# Designing an antibody Fv against Drosophila dynein light chain roadblock

Target, dynein light chain roadblock: MSKIYLKAMEDVVQRNTDNTNRITEQAQGFVVSENAGDSLLHTSFDLTTAQSIVKHLHASFLKLAQSCVRDLDTDDKLCFLRVKTRKHEFLVSPEEAFTVTVVL

Starting Fv, numbered sequentially along each chain: VH: QVQLVQSGAEVKKPGSSVKVSCKASGGTFSDYGFSWVRQAPGQGLEYLGYIEAKDGTTNYNEKFKGRVTITADKSTSTAYMELSSLRSEDTAVYYCARGGFAFGEDRYHTFVWGQGTMVTVSS VL: DVVMTQSPLSLPVTLGQPASISCRSSQSILPVFLRLNINWFQQRPGQSPRRLIYKGSNRDSGVPDRFSGSGSGTDFTLKISRVEAEDVGVYYCMQALNQVWTFGQGTKLEIK

Structure prediction before any mutation:
């Protein structure tokens, strides 16, 4: 059980090789949610912040982006979502059972 | 700007209860969680539990065998910790604390401890 | 249950010399991100604790640059490059994952 989460988190870092130094040096925190039911699993933030990220990013915006990718090409799958704003950057990696956001 | 001011020292008898208050000023109280930590004389820091002010979600250290109750009152911006069935080994300084883990604000949020509340349990 | 293990528990140091305190987490889940939850606190005699380091390596406001934090995975280190008399006190590492706070045992730093 715990090895599945560990490997998945390492895979998120590895998939973002061009962001590895930014993640390790500049990250403000992270949020992990379970895809089934969009429940909060792990976070370095307080719970209010983490639940807001799950509600708006994982449960809403990400699912729309996934739907768009699937509608453009049914043989394709969204692997990574990057949302850059004036103040922050959200690196969102949907995995099979859970979704990880790192905030820069 | 954030300050945590705790209630005054207490002397209690074994078997009684104590309720320590922690009034927060600065920031939006309901956006934060609050932790309680104690320190027996000459000992290290020991986590008691946590409350999320927004919805009252709590987490407690199992070592206290259900003796600890943490609550929050949004209207007064005050968190409370109650410890029941007091024993002499519960003699300690009790701290409330709020961490600076809010989204996007690490640099400007201080990690804030209250001044501590001495609770002495003696017969 | 997560355990934070500090070493050493007692650290006598000569003024002006370096000091190093180790902290290891028993948490094996999310070691890539664990550093983000690592804090170091200083408690001077008779005072409330004070945060020195957050996210494993970031100095808090007003903390002298002689303090540094490092580490990755489950192993973390607080270093003081040159110990001063005001550094006497107890140092704690703490992991704040899911707002559950787990403290190390503390390291008492003394001037010999």
């Amino acid at each position: 059980m715990s090895k599945i989460y560990l490997k998945a988190m390492e895979d998120v870092v590895q998939r973002n090789t061009d962001n590895t130094n930014r993640i390790t040096e500049q990250a403000q925190g992270f949020v992990v949610s379970e895809n089934a039911g969009d429940s909060l699993l792990h976070t370095s933030f307080d719970l209010t912040t983490a639940q807001s990220i799950v509600k708006h990013l994982h449960a809403s915006f990400l699912k729309l982006a996934q739907s768009c990718v699937r509608d453009l090409d049914t043989d394709d799958k969204l692997c990574f979502l990057r949302v850059k704003t004036r103040k922050h950057e959200f690196l969102v990696s949907p995995e099979e059972a859970f979704t990880v956001t790192v905030v820069l | 700007q954030v300050q945590l001011v705790q209630s005054g020292a207490e002397v209690k008898k074994p078997g009684s209860s104590v309720k320590v208050s922690c009034k927060a000023s600065g920031g939006t109280f309901s956006d934060y969680g609050f932790s309680w930590v104690r320190q027996a004389p000459g000992q290290g820091l020991e986590y008691l539990g946590y409350i999320e002010a927004k919805d009252g979600t709590t987490n407690y250290n199992e070592k206290f065998k259900g003796r600890v109750t943490i609550t929050a009152d949004k209207s007064t911006s005050t968190a409370y910790m109650e410890l029941s069935s007091l024993r002499s080994e519960d003699t300690a300084v009790y701290y409330c604390a709020r961490g600076g883990f809010a989204f996007g604000e690490d640099r400007y949020h201080t990690f804030v401890w209250g001044q501590g509340t001495m609770v002495t349990v003696s017969s | 249950d997560v355990v934070m293990t500090q070493s050493p528990l007692s650290l006598p140091v000569t003024l002006g010399q370096p000091a190093s305190i180790s902290c290891r987490s028993s948490q094996s889940i999310l070691p890539v991100f664990l550093r983000l939850n690592i804090n170091w606190f200083q408690q001077r005699p008779g005072q409330s604790p004070r945060r020195l380091i957050y996210k494993g390596s970031n100095r808090d406001s007003g903390v002298p640059d002689r303090f540094s934090g490092s580490g990755s995975g489950t192993d973390f280190t607080l270093k003081i490059s040159r110990v001063e008399a005001e550094d006497v006190g107890v140092y704690y590492c703490m992991q704040a994952l899911n707002q559950v706070w787990t403290f190390g045992q503390g390291t008492k730093l003394e001037i010999k």

All structures and binding effects here are computed, not measured.

## CDR-H2, CDR-H3 and CDR-L3

Is the mutant with VH Glu52 to Arg and VL Asn98 to Ser expected to bind better, worse or the same as the starting design?

Prediction: Worse. VH Glu52 lies against target Leu47 and hydrogen-bonds to Thr48, while VL Asn98 bonds to target His42 and Thr43. The mutant cannot be placed reliably on the target, so the fate of those bonds is unknown.

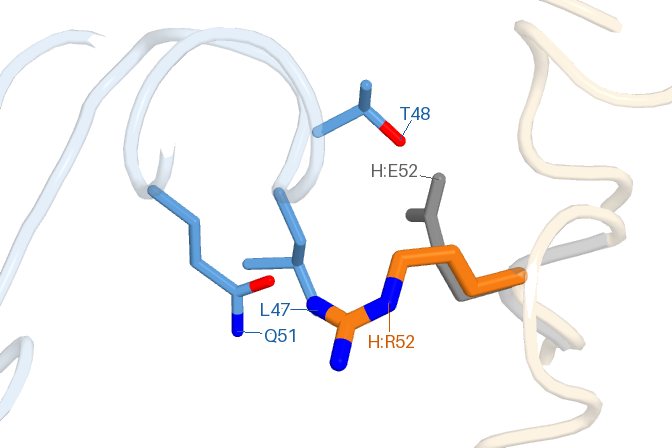
VH Glu52 to Arg, overlaid on the earlier pose, with the old side chain gray, the new one orange and target Leu47, Thr48 and Gln51 blue. Dashes in these pictures mark polar contacts in a single prediction; some don't hold up in repeat predictions, and the text doesn't count them.

Would modelled binding be better or worse after VH Glu52 to Asp and VH Phe103 to Thr?

Prediction: Worse, apparently. VH Phe103 covers a largely hydrophobic patch of target Phe45, Thr49, His88, Phe90 and Val103. Threonine may be too small and polar for it, and aspartate too short to reach target Thr48, but no trustworthy pose supports either idea.

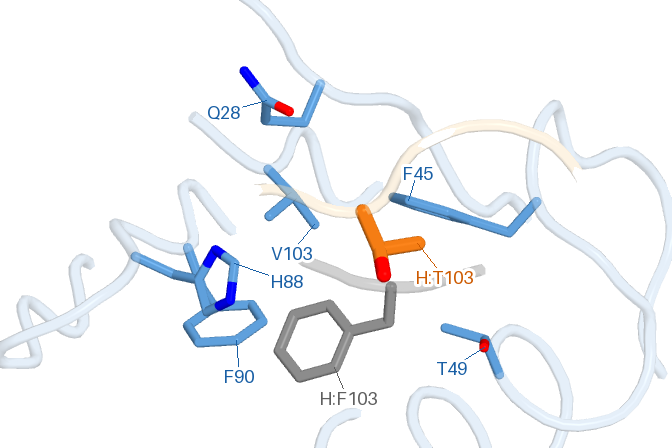
VH Phe103 to Thr, with target Phe45, Thr49, His88, Phe90 and Val103.

Which tag fits VH Gly104 to Leu with VL Gln99 to His: better, worse or tie?

Prediction: Worse. The backbone of VH Gly104 hydrogen-bonds to target Gln28, and VL Gln99 bonds to the target Phe45 backbone while touching Asp46. Leucine may crowd the loop, though the mutant's placement is uncertain.

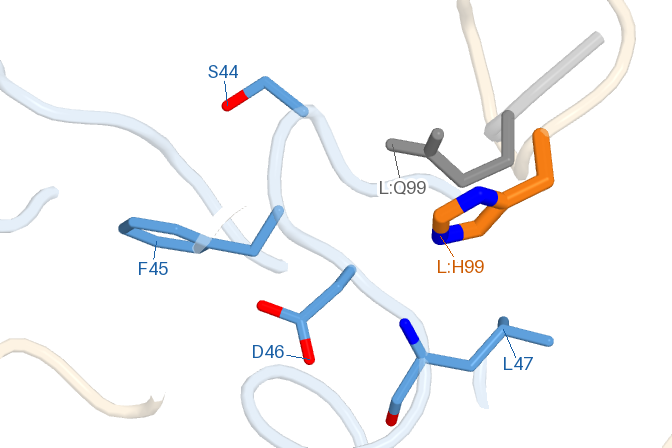
VL Gln99 to His, with target Ser44, Phe45, Asp46 and Leu47.

If we change VH Asp106 to Asn and VL Asn98 to Val, does predicted binding suffer?

Prediction: Yes, it suffers. VH Asp106 has no stable contact, so suspicion falls on VL Asn98, whose side-chain hydrogen bonds valine cannot make. Without a dependable pose, that remains a guess.

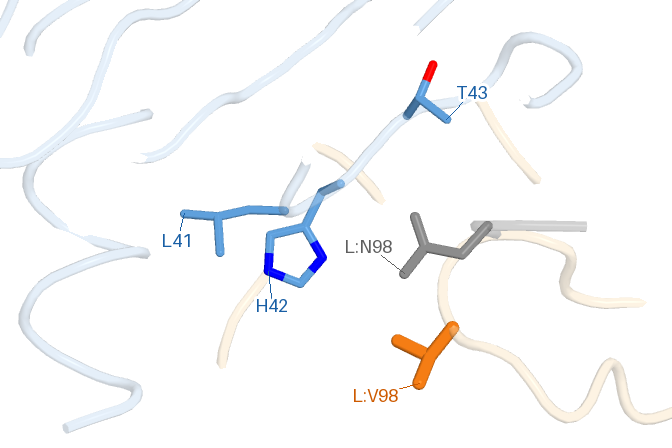
VL Asn98 to Val, overlaid on the earlier pose, with target Leu41, His42 and Thr43.

VH Phe103 to Leu: keep or toss?

Prediction: Keep; computed binding improves, making this the best design so far. Leucine holds on to target Phe45, Thr49, Phe90 and Val103 and gives up His88. The patch seems to favor a hydrophobic side chain without needing a ring. Elsewhere, VL Ile29 gains target His42, VL Phe33 leaves target Val13, and VL Asn98 trades its bond to target His42 for one to the Leu41 backbone.

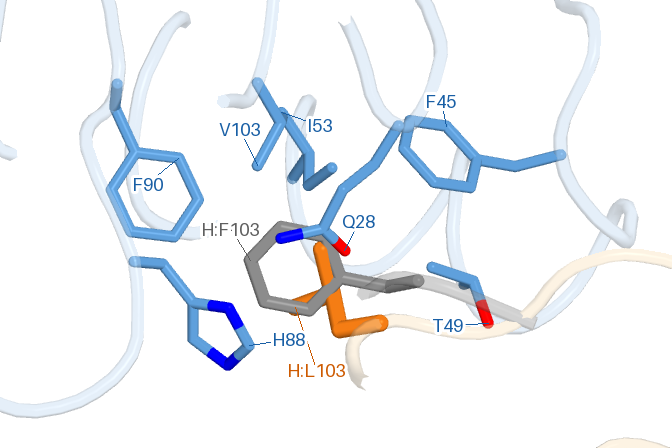
VH Phe103 to Leu, with target Phe45, Thr49, His88, Phe90 and Val103.

Is the mutant with VH Gly100 to Tyr and VH Gly104 to Phe better, worse or the same as the best design so far?

Prediction: Worse. VH Gly100 only grazes target Asp46, and the mutant has no reliable pose. Both bulky replacements of VH Gly104 occur in losing pairs, so the loop may need glycine's small size or flexibility.

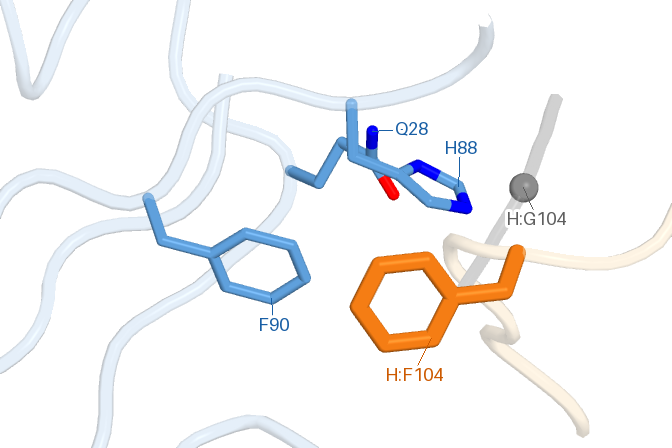
VH Gly104 to Phe, overlaid on the earlier pose, with target Gln28, His88 and Phe90.

## Around target Ala27 to Phe30

Would the Fv be expected to bind better or worse after VH Thr110 to Ser and VL Asn37 to Leu?

Prediction: Better, and both changes carry forward. VL Leu37 keeps the contact with target Ser44 and adds Phe30, whose ring suits a nonpolar neighbor. VL Leu97 also settles against target His42. VH position 110 makes no lasting contact either way, so the leucine is the likelier cause, though it is not tested alone.

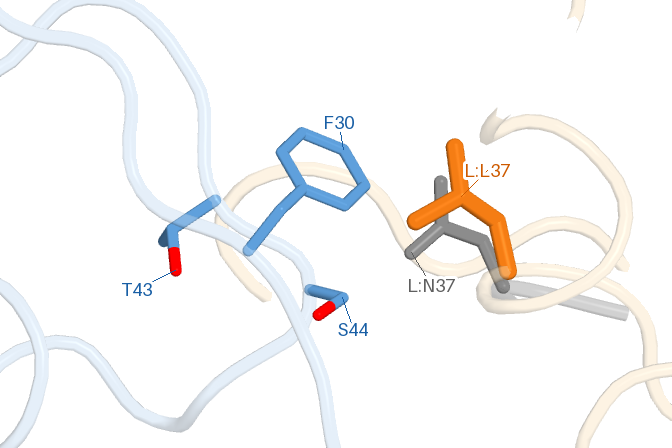
VL Asn37 to Leu, with target Phe30, Thr43 and Ser44.

How would you tag VH Asp55 to Thr with VL Leu36 to His: better, worse or tie?

Prediction: Worse. VL Leu36 rests on target Ala27, Gly29 and Phe30. Histidine still touches target Ala27 and bonds to the Ile23 and Ala27 backbones, but loses Gly29 and Phe30. The new bonds apparently do not repay the lost packing. VH position 55 just brushes target Thr48 in both designs.

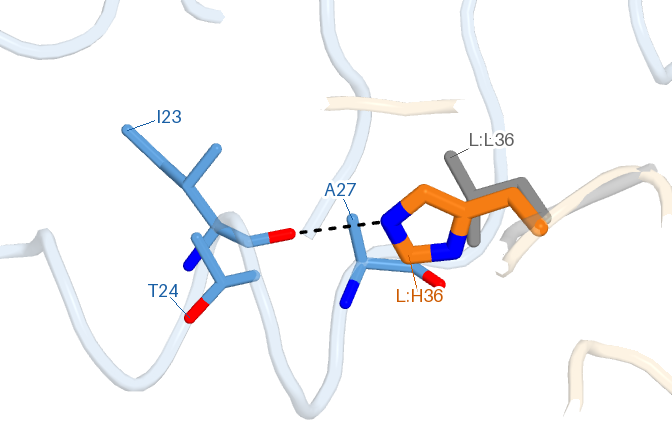
VL Leu36 to His, with the old binder overlaid on the new pose, beside target Ile23, Thr24 and Ala27.

If we change only VL Leu36 to Ala, does modelled binding suffer?

Prediction: Yes, badly. Alanine merely skims target Gly29 and Ser44, and VL Leu97 loses target His42. This single change suggests that leucine's nonpolar bulk is an important support for the interface.

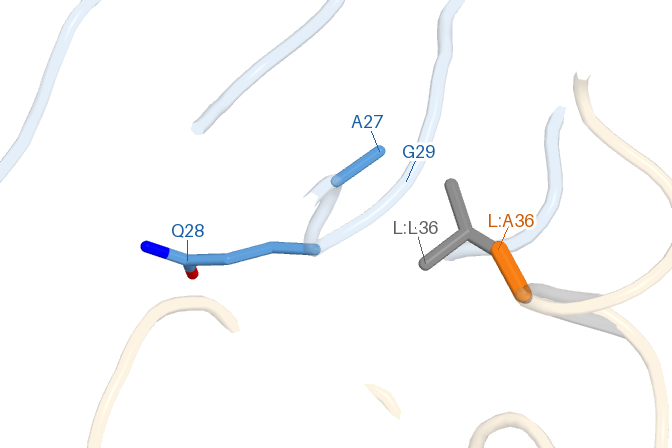
VL Leu36 to Ala, with the old binder overlaid on the new pose, beside target Ala27, Gln28 and Gly29.

VH Asp55 to Ser with VL Lys55 to Thr: keep or toss?

Prediction: Either. Computed binding is about the same, and the changes are not adopted. VL Lys55 lies along target Gln28 and bonds to its backbone, whereas threonine hardly reaches it. VH Ser55 makes no steady contact, and VL Phe33 loses target Ile23. VH Glu52 loses its bond to the target Leu47 backbone but escapes the like charge of Asp46, which VH Phe101 now touches. Gains and losses may cancel.

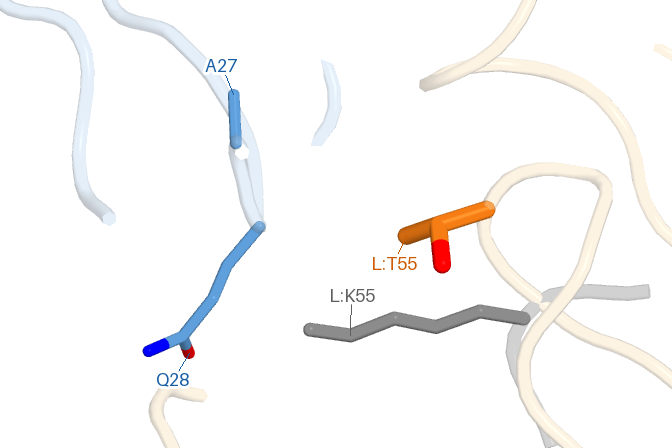
VL Lys55 to Thr, with target Ala27 and Gln28.

## Along target Leu40 to Leu47

Is predicted binding better, worse or the same with VL Leu30 to Phe and VL Asn98 to Leu?

Prediction: Worse. VL Leu98 touches target Leu40, Leu41, His42 and Leu47 and keeps the backbone pairing with Thr43, but lacks asparagine's side-chain bonds to the target backbone. VL position 30 leaves target Phe30 for Tyr5, Met9 and His42. The added packing may not make up for the lost bonds, though either change could be responsible.

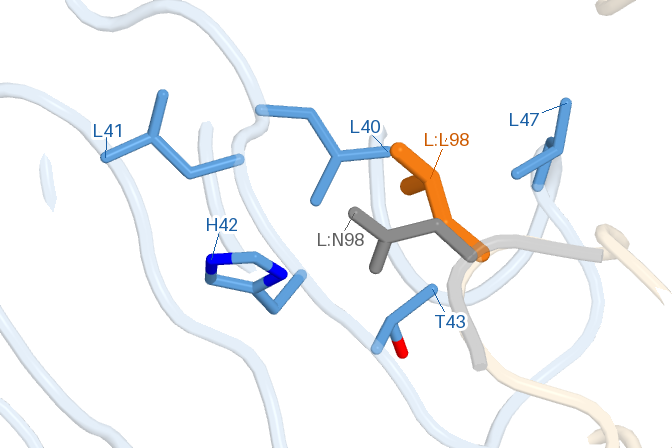
VL Asn98 to Leu, with the old binder overlaid on the new pose, beside target Leu40, Leu41, His42, Thr43 and Leu47.

Would computed binding be better or worse after VH Tyr50 to Thr and VL Leu97 to Gln?

Prediction: Worse, apparently. VL Gln97 stays against target His42 and adds a hydrogen bond to it. VH Thr50 loses tyrosine's light touch on target Asp46 and Leu47, and VH Glu52 loses a bond to target Thr48. Perhaps the tyrosine braces its neighbor, or glutamine pays too much to shed water.

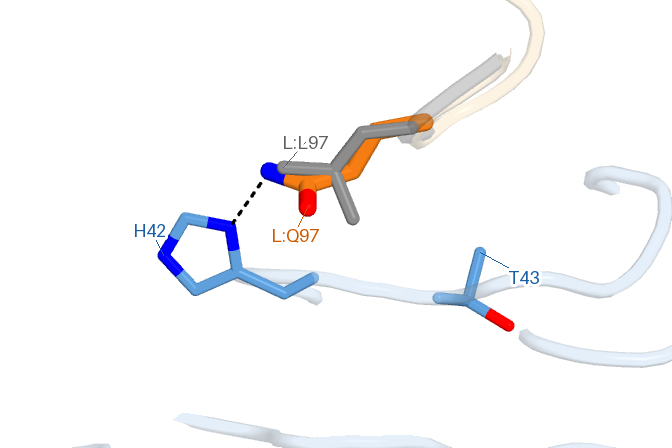
VL Leu97 to Gln, with the old binder overlaid on the new pose, beside target His42 and Thr43.

Better, worse or tie: which tag goes on VL Gln99 to Gly?

Prediction: Worse. Glutamine leans on target Asp46, while glycine only grazes Leu47. New hydrogen bonds form elsewhere to target Asp46 and His42, but VH Glu52 loses its bond to the target Leu47 backbone and VL Leu97 leaves target His42. Glycine may loosen the loop.

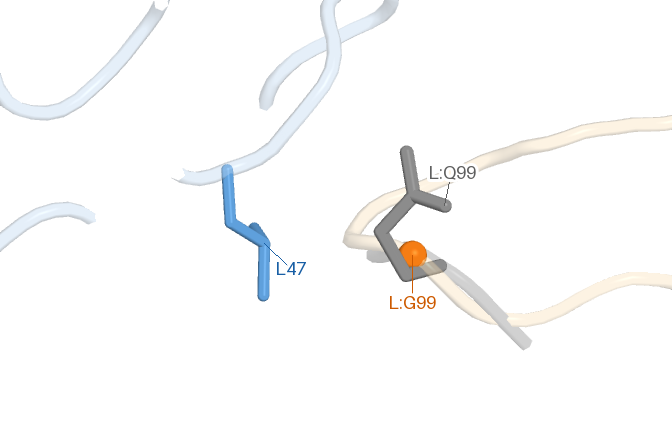
VL Gln99 to Gly, with the old binder overlaid on the new pose, beside target Leu47.

## The VH loops and CDR-L1

If we change VH Thr57 to Leu and VL Val32 to Pro, does expected binding suffer?

Prediction: No, it improves, and both changes carry forward. VH Leu57 nestles against target Leu47, a hydrophobic partner that threonine scarcely reaches. VL Pro32 brushes target Thr24 and may stiffen its loop, where valine has no stable contact. VH Asp55 gains a bond to target Thr48, and the VH Phe101 backbone gains one to target Asp46, which VL Gln99 leaves. Either change could supply the benefit.

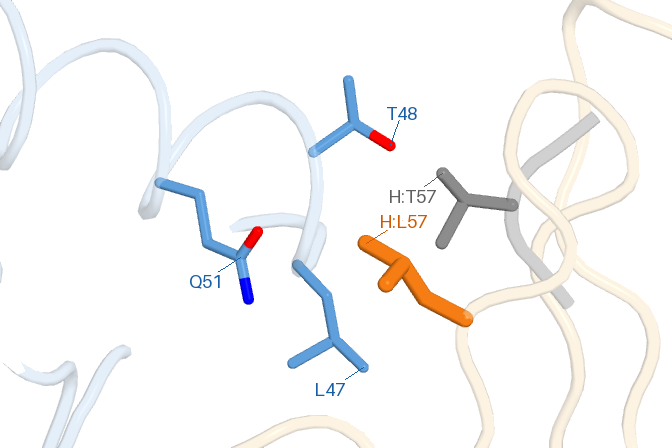
VH Thr57 to Leu, with target Leu47, Thr48 and Gln51.

VH Ala102 to Gly with VL Leu36 to Asn: keep or toss?

Prediction: Toss; modelled binding is far worse. VL Leu36 spans target Ala27, Gln28 and Gly29, while asparagine retains only Ala27, bonding to its backbone. VL Arg35 loses its own bond there, and VL Leu97 loses target His42. VH position 102 touches lightly either way. Glycine may contribute, but the result fits a need for leucine's packing at VL position 36.

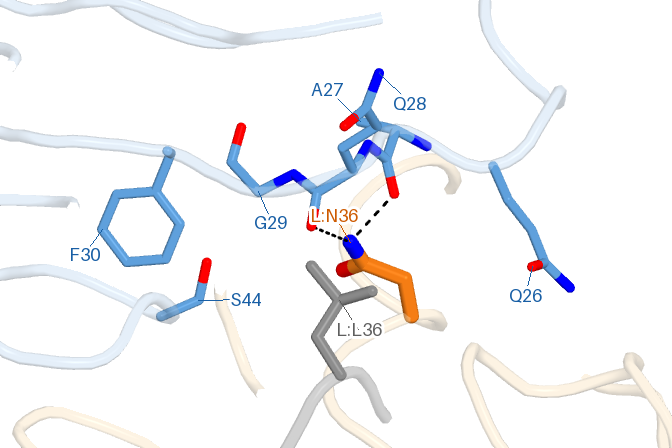
VL Leu36 to Asn, with target Ala27, Gln28, Gly29, Phe30 and Ser44.

## The whole interface

The best design overall combines VH Thr57 to Leu, Phe103 to Leu and Thr110 to Ser with VL Val32 to Pro and Asn37 to Leu. It is predicted to bind far better than the start, with moderate confidence in the modelled interface.

Its sequence: VH: QVQLVQSGAEVKKPGSSVKVSCKASGGTFSDYGFSWVRQAPGQGLEYLGYIEAKDGLTNYNEKFKGRVTITADKSTSTAYMELSSLRSEDTAVYYCARGGFALGEDRYHSFVWGQGTMVTVSS VL: DVVMTQSPLSLPVTLGQPASISCRSSQSILPPFLRLLINWFQQRPGQSPRRLIYKGSNRDSGVPDRFSGSGSGTDFTLKISRVEAEDVGVYYCMQALNQVWTFGQGTKLEIK

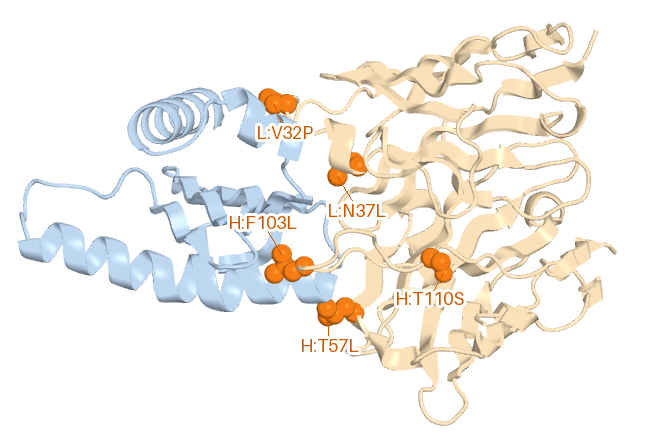
The final complex, with the target pale blue, the binder pale orange and side chains that differ from the start as orange spheres.

The predictions favor leucine on the target's nonpolar surfaces. The clearest cases are VL Leu36 over target Ala27 to Gly29 and VH Leu103 against target Phe45, Phe90 and Val103. Paired changes also support VL Leu37 beside target Phe30 and VH Leu57 beside target Leu47. VL Phe33, never varied, covers target Ile23, Phe30 and Val102.

They also appear to favor polar side chains at VL Asn98, bonding to the target Leu41 and Thr43 backbones, and VH Glu52, bonding to target Thr48, though neither is changed alone.

They disfavor small or polar residues at VL position 36, glycine at VL position 99 and, less certainly, bulk in place of the CDR-H3 glycines. Trading hydrophobic packing for an extra hydrogen bond tends to be a poor bargain in these models.